# Mutating a minibinder against a ubiquinol-cytochrome C chaperone family protein

The target is a ubiquinol-cytochrome C chaperone family protein from an Alphaproteobacteria bacterium.

Target sequence: MPGLKRKGNASEDAVLALYAATLTQIRNPAFYIGASVPDTFDGRFDLLLLHVFLILQRLMDHPDYNELSQSLFDTMFKDMDQTLREMGIGDMGVPKHMKRMMKAFNGRMHAYQEGLTQGDEVLKSALTRNLYGTVKELSPQALDKMVAYIHENVKDLKEQDLNELAAGQIKFSEKGLGNDGNDAE

Starting binder: MAITYFELMLNYMYQYFKKRKERGKITSEEFLKLLVDIFSSFDDLDESDVEAIKRFYKDVEEE

Every structure and binding outcome here is a computed prediction, with no experimental measurement behind it.

## The N-terminus and the loop after helix 2

After A2M+T4Q, the binder is predicted to match the affinity of the baseline, which for now is the starting design. In the binder's N-terminal loop, M2 rests on target M60 and Y65, whereas A2 sits against target P63. Q4 loses the faint contact T4 makes with target M60. Binder I3, Y5 and L8 also give up some packing, so contacts seem to be traded without net gain. The baseline stays.

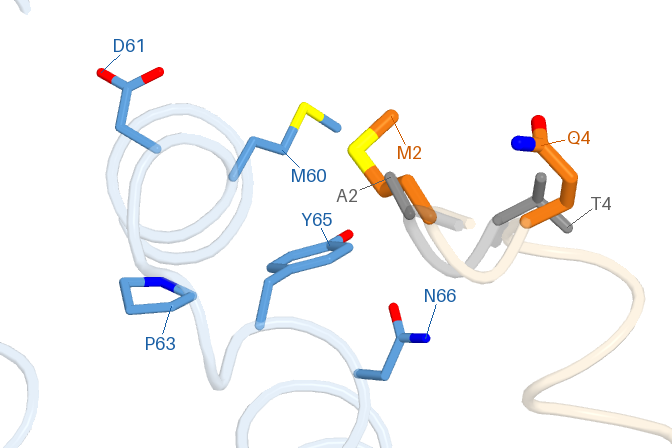
A2M+T4Q near target M60, P63, Y65 and N66, with old side chains gray, new ones orange and target residues blue. The close-ups each come from a single predicted structure, whose polar contacts are dashed; a bond that most other predictions lack is treated as absent in the text.

If S41A+D43E is made, binding is expected to be comparable. On binder helix 2, S41 only grazes target K99 and K103, while A41 settles against K103. Neither acid at loop position 43 holds a steady contact. These mutations look peripheral, and neither is kept.

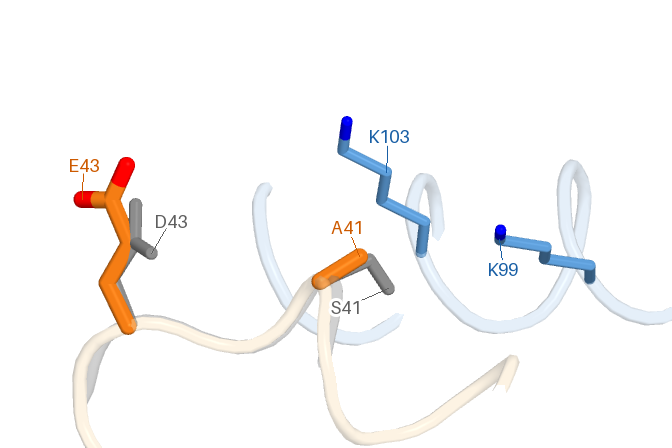
S41A+D43E with target K99 and K103.

With I3L+T4Q+Y5F+L34K, the binder is predicted to bind less tightly, and its pose shifts. L3 reaches target Q57 and Q113, but the backbone hydrogen bonds from binder positions 1 and 3 to target N66 disappear. On helix 1, F5 keeps most of the tyrosine's contacts, though not target M60. On helix 2, K34 drops the packing of L34 on target P95, and Q4 has no steady partner. Losing the N66 anchor is a plausible cause, but the blame can't be assigned to one mutation.

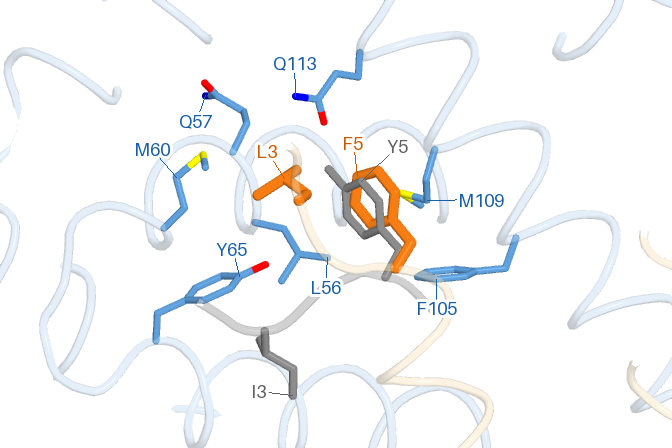
Y5F and I3L among target L56, Q57, M60, Y65, F105, M109 and Q113.

The T4Q+D44N mutant is predicted to bind about as well as the baseline. Q4 brushes target M60 just as T4 does. In the binder's loop, D44 hardly reaches target N106 and H110, while N44 hydrogen-bonds to N106 and lies against H110. An amide can donate as well as accept hydrogen bonds, which suits these neighbors, but the pair brings no clear gain and isn't adopted.

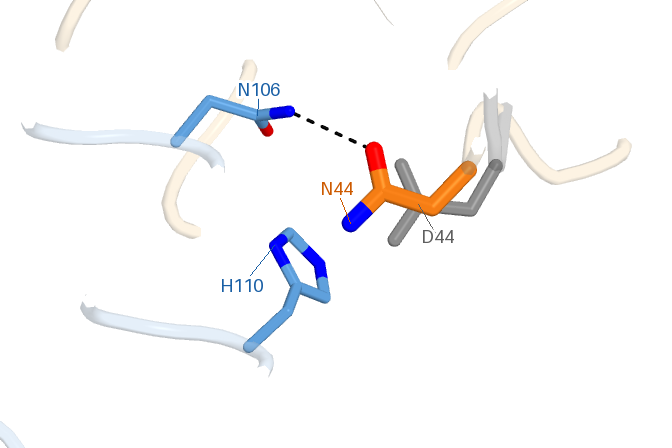
D44N beside target N106 and H110.

## Helix 1 and its neighbors on helix 2

L8R+M9F+Y16Q+L34K yields a binder predicted to grip far less firmly, with no reliable docking arrangement. That leaves only the old contacts to reason from. Binder L8 nestles among target L56, M60, S69, Q70 and F73, and M9 meets target F73, M102, F105 and N106. Binder Y16 covers target V94 and M98. Putting charged or polar groups at three packing positions, plus a rigid ring at a fourth, probably disrupts much of this surface.

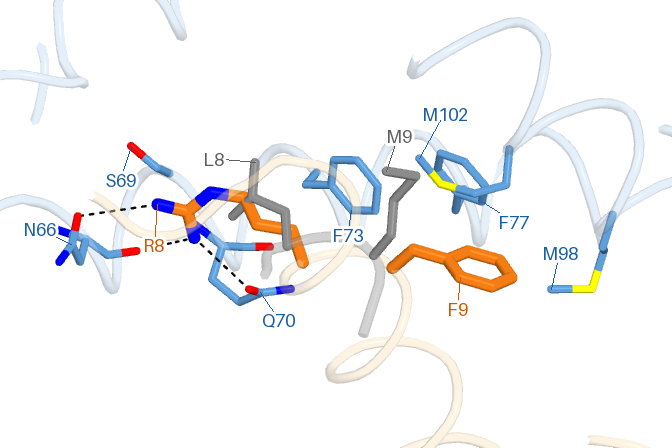
L8R and M9F with target N66, S69, Q70, F73, F77, M98 and M102.

For L8Y+N11H, the model expects binding to fall sharply, and no trustworthy pose emerges. Tyrosine may be too bulky for the space L8 occupies. One turn along the helix, histidine may fail to reproduce the hydrogen bond from binder N11 to target Q70. Either could be responsible.

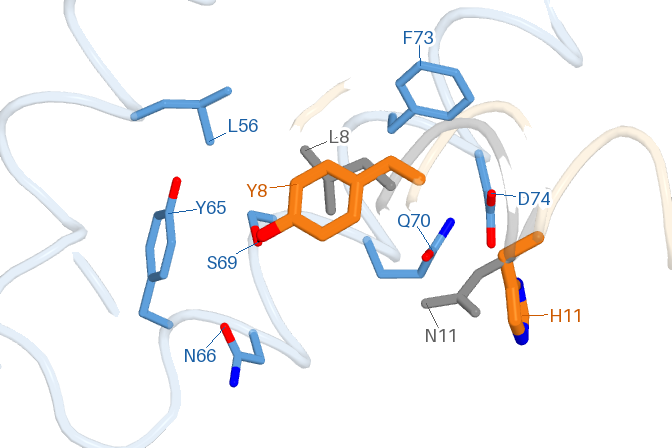
L8Y+N11H near target L56, Y65, N66, S69, Q70, F73 and D74.

After L8Q+K19A, predicted affinity is level with the baseline. Q8 loses the leucine's contacts with target L56 and M60, but keeps Q70 and F73 and adds a hydrogen bond to target S69. The site has a polar edge that a flexible, neutral amide can apparently use. A19 removes a positive charge near target K78, and this relief could be masking a cost at position 8. The baseline is unchanged.

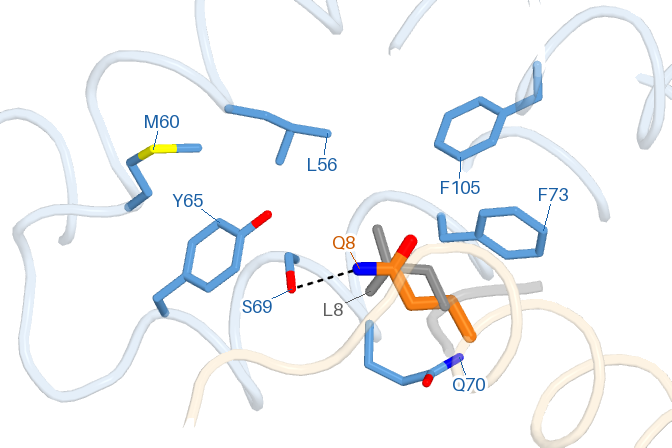
L8Q among target L56, M60, Y65, S69, Q70, F73 and F105.

If L8D+Y12F is made, binding is expected to be much poorer, with no dependable placement on the target. Aspartate is shorter than glutamine and brings a charge into a partly greasy site. Binder Y12 lies against target F73, D74, F77, K78 and M102, and phenylalanine keeps its ring but removes the hydroxyl. I suspect D8 more, though Y12F is never tested separately.

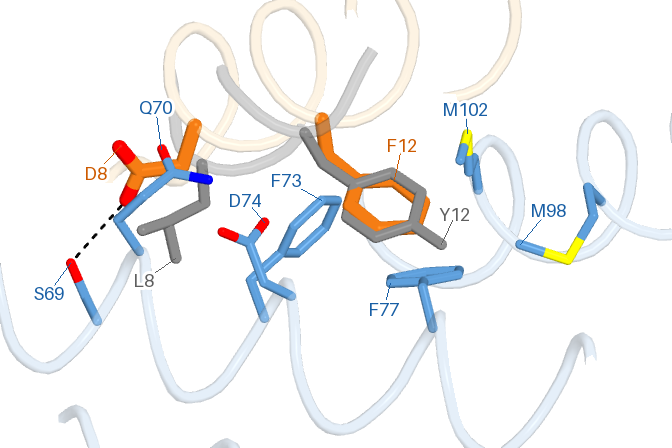
Y12F and L8D with target S69, Q70, F73, D74, F77, M98 and M102.

With N11V+I38V, the predicted binding is far weaker, and the pose is again uncertain. Valine's side chain cannot make the hydrogen bond that N11 forms with target Q70. On helix 2, V38 is a carbon short of the isoleucine that presses on target M98 and K99. Both helices may lose some hold, although that only partly explains so large a drop.

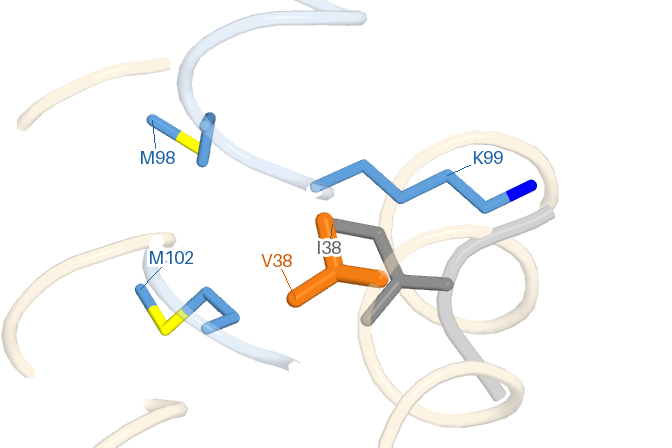
I38V, laid onto the baseline's pose, beside target M98, K99 and M102.

## The patches around target N106 and F105

The S41V+F42A mutant is predicted to bind worse than the baseline. V41 gains packing on target K103 and N106, plus a backbone hydrogen bond to N106. However, binder F42 covers target M102, K103 and N106, while A42 merely skims N106. Binder L34 and I38 also lose contact with target P95 and M98, respectively. Removing the ring seems to loosen helix 2 more than the valine can compensate.

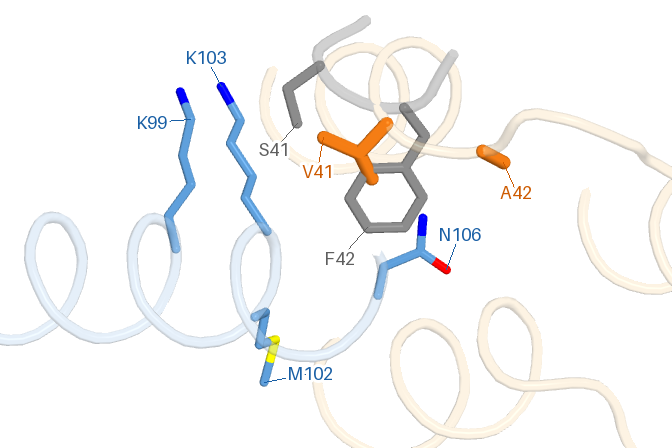
S41V+F42A facing target K99, M102, K103 and N106.

T4Q+Y5F+F42L+D44N yields a binder predicted to grip more firmly, and it becomes the baseline. F5 retains the tyrosine's contacts with target F53, L56, M60, F105, M109 and H110, a largely nonpolar pocket where a hydroxyl may be unnecessary. L42 gives up target M102 but still covers K103 and N106. N44 hydrogen-bonds to both target N106 and H110, while Q4 remains marginal.

Since T4Q+D44N alone is about neutral, the gain seems to need Y5F, F42L or both, perhaps in concert with N44. Y5F also appears in an earlier losing mutant, so it guarantees nothing by itself.

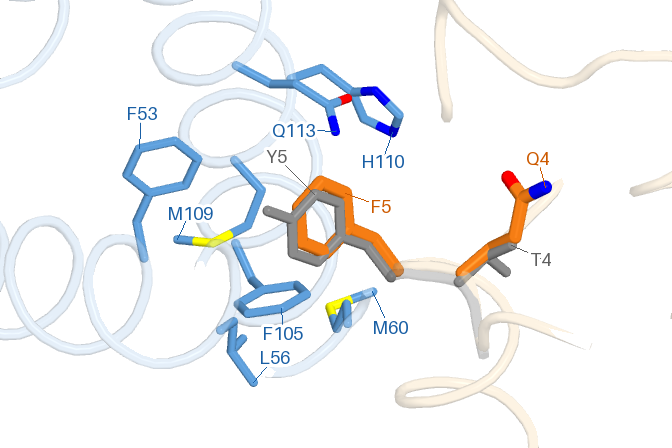
Y5F and T4Q with target F53, L56, M60, F105, M109, H110 and Q113.

## Helix 1 and the connecting loops

For R20V+I26F, the model expects binding to fall steeply from the new baseline. Binder R20 on helix 1 hydrogen-bonds to the backbone of target M92, which V20 cannot do. In the following loop, F26 reaches target P95, where I26 has no steady contact. At the other end of the binder, the backbone bonds to target N66 vanish. Releasing the arginine may let the helix shift, but the contacts don't establish that link.

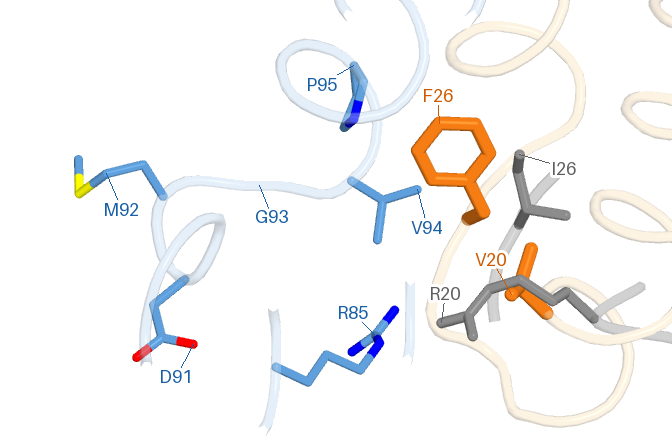
R20V+I26F near target R85, D91, M92, G93, V94 and P95.

After E7D+L8R+Y16D+K19Q, the binder is predicted to suffer a large loss in affinity and has no credible pose. Binder E7 only just reaches target Q70, and K19 sits near the like charge of target K78, so those look like the milder mutations. More likely culprits are the charges replacing L8 in its pocket and Y16 over target V94, P95 and M98.

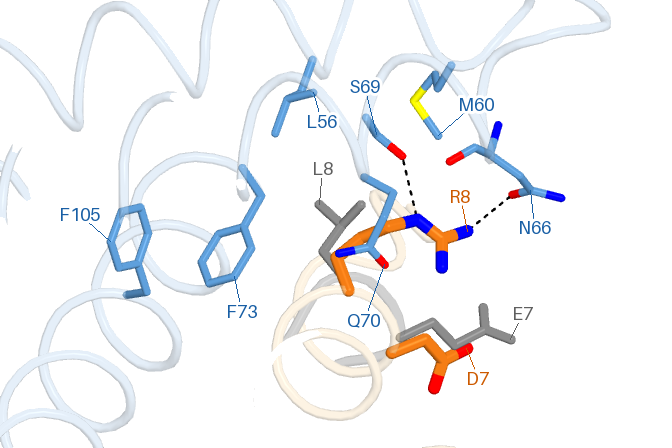
L8R and E7D with target L56, M60, N66, S69, Q70, F73 and F105.

If L8T+L34I is made, binding is expected to be far poorer, again without a well-defined pose. Binder L34 makes only glancing contact with target V94 and M98 in this baseline, which points suspicion at position 8. Threonine is neutral like glutamine, but may be too short to fill the site. Both new residues also branch at the beta carbon, which tends to destabilize helices.

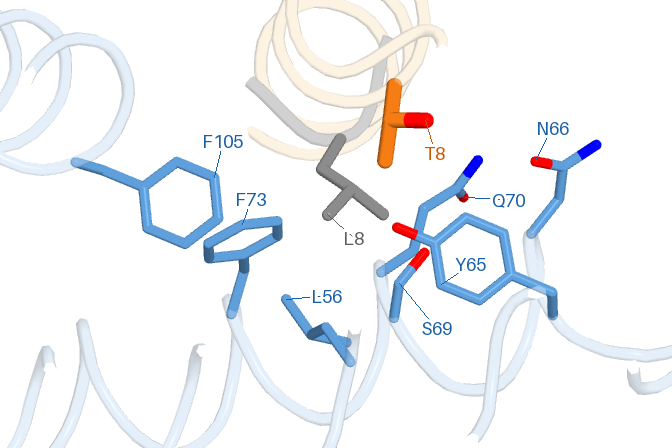
L8T among target L56, Y65, N66, S69, Q70, F73 and F105.

With Q15K+D46T, the binder is predicted to bind more tightly, and both mutations are kept. On helix 1, Q15 has no steady partner, whereas K15 forms a salt bridge with target D74, beside the patch covered by binder Y12. Loop position 46 makes no lasting contact as either aspartate or threonine. The salt bridge is the natural explanation, although an indirect effect of T46 can't be excluded.

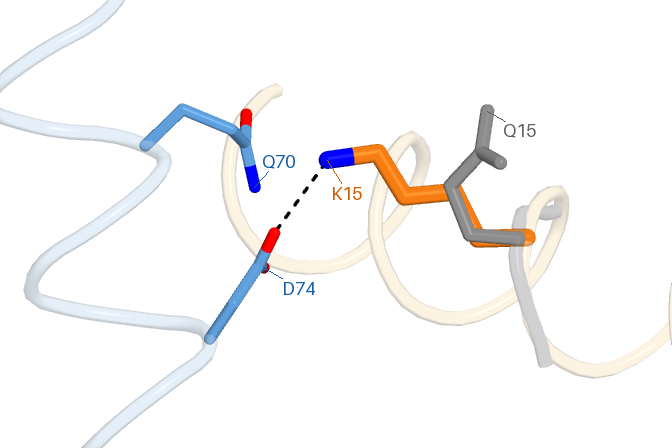
Q15K with target Q70 and D74.

## What this target wants from a binder

The best design carries T4Q+Y5F+Q15K+F42L+D44N+D46T. It is predicted to bind far better than the starting design, with a confidently modelled interface.

Final binder: MAIQFFELMLNYMYKYFKKRKERGKITSEEFLKLLVDIFSSLDNLTESDVEAIKRFYKDVEEE

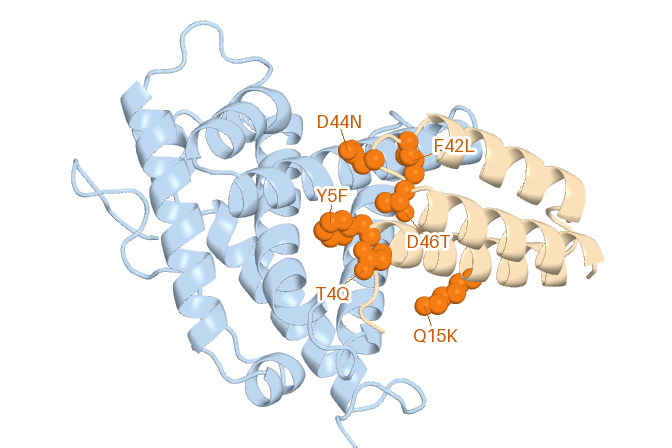
The final complex, with the target pale blue, the binder pale orange and side chains that differ from the start as orange spheres.

The predictions favor a hydrophobic stripe along binder helix 1. That means an aromatic ring at position 5 for the pocket around target F53 and F105, leucine at 8 and methionine at 9 against target F73, and tyrosines at 12 and 16 toward target F77 and M98. On the second helix and its loop, they favor I38 and a sizable nonpolar side chain at 42, where leucine serves.

Around this core, the favored polar contacts run from the binder's N-terminal backbone to target N66, from binder N11 to target Q70, from binder K15 to target D74, and from binder D37 to target K99. Binder N44 suits target H110, and R20 is probably worth keeping.

The predictions argue against charged, short or aromatic residues at binder position 8, where glutamine is the only replacement seen in a mutant that holds its ground. They also disfavor polar or charged replacements for Y16, replacing N11, and trimming I38 or cutting position 42 to alanine. All of these come from combined mutations, so the case against any single one remains an inference.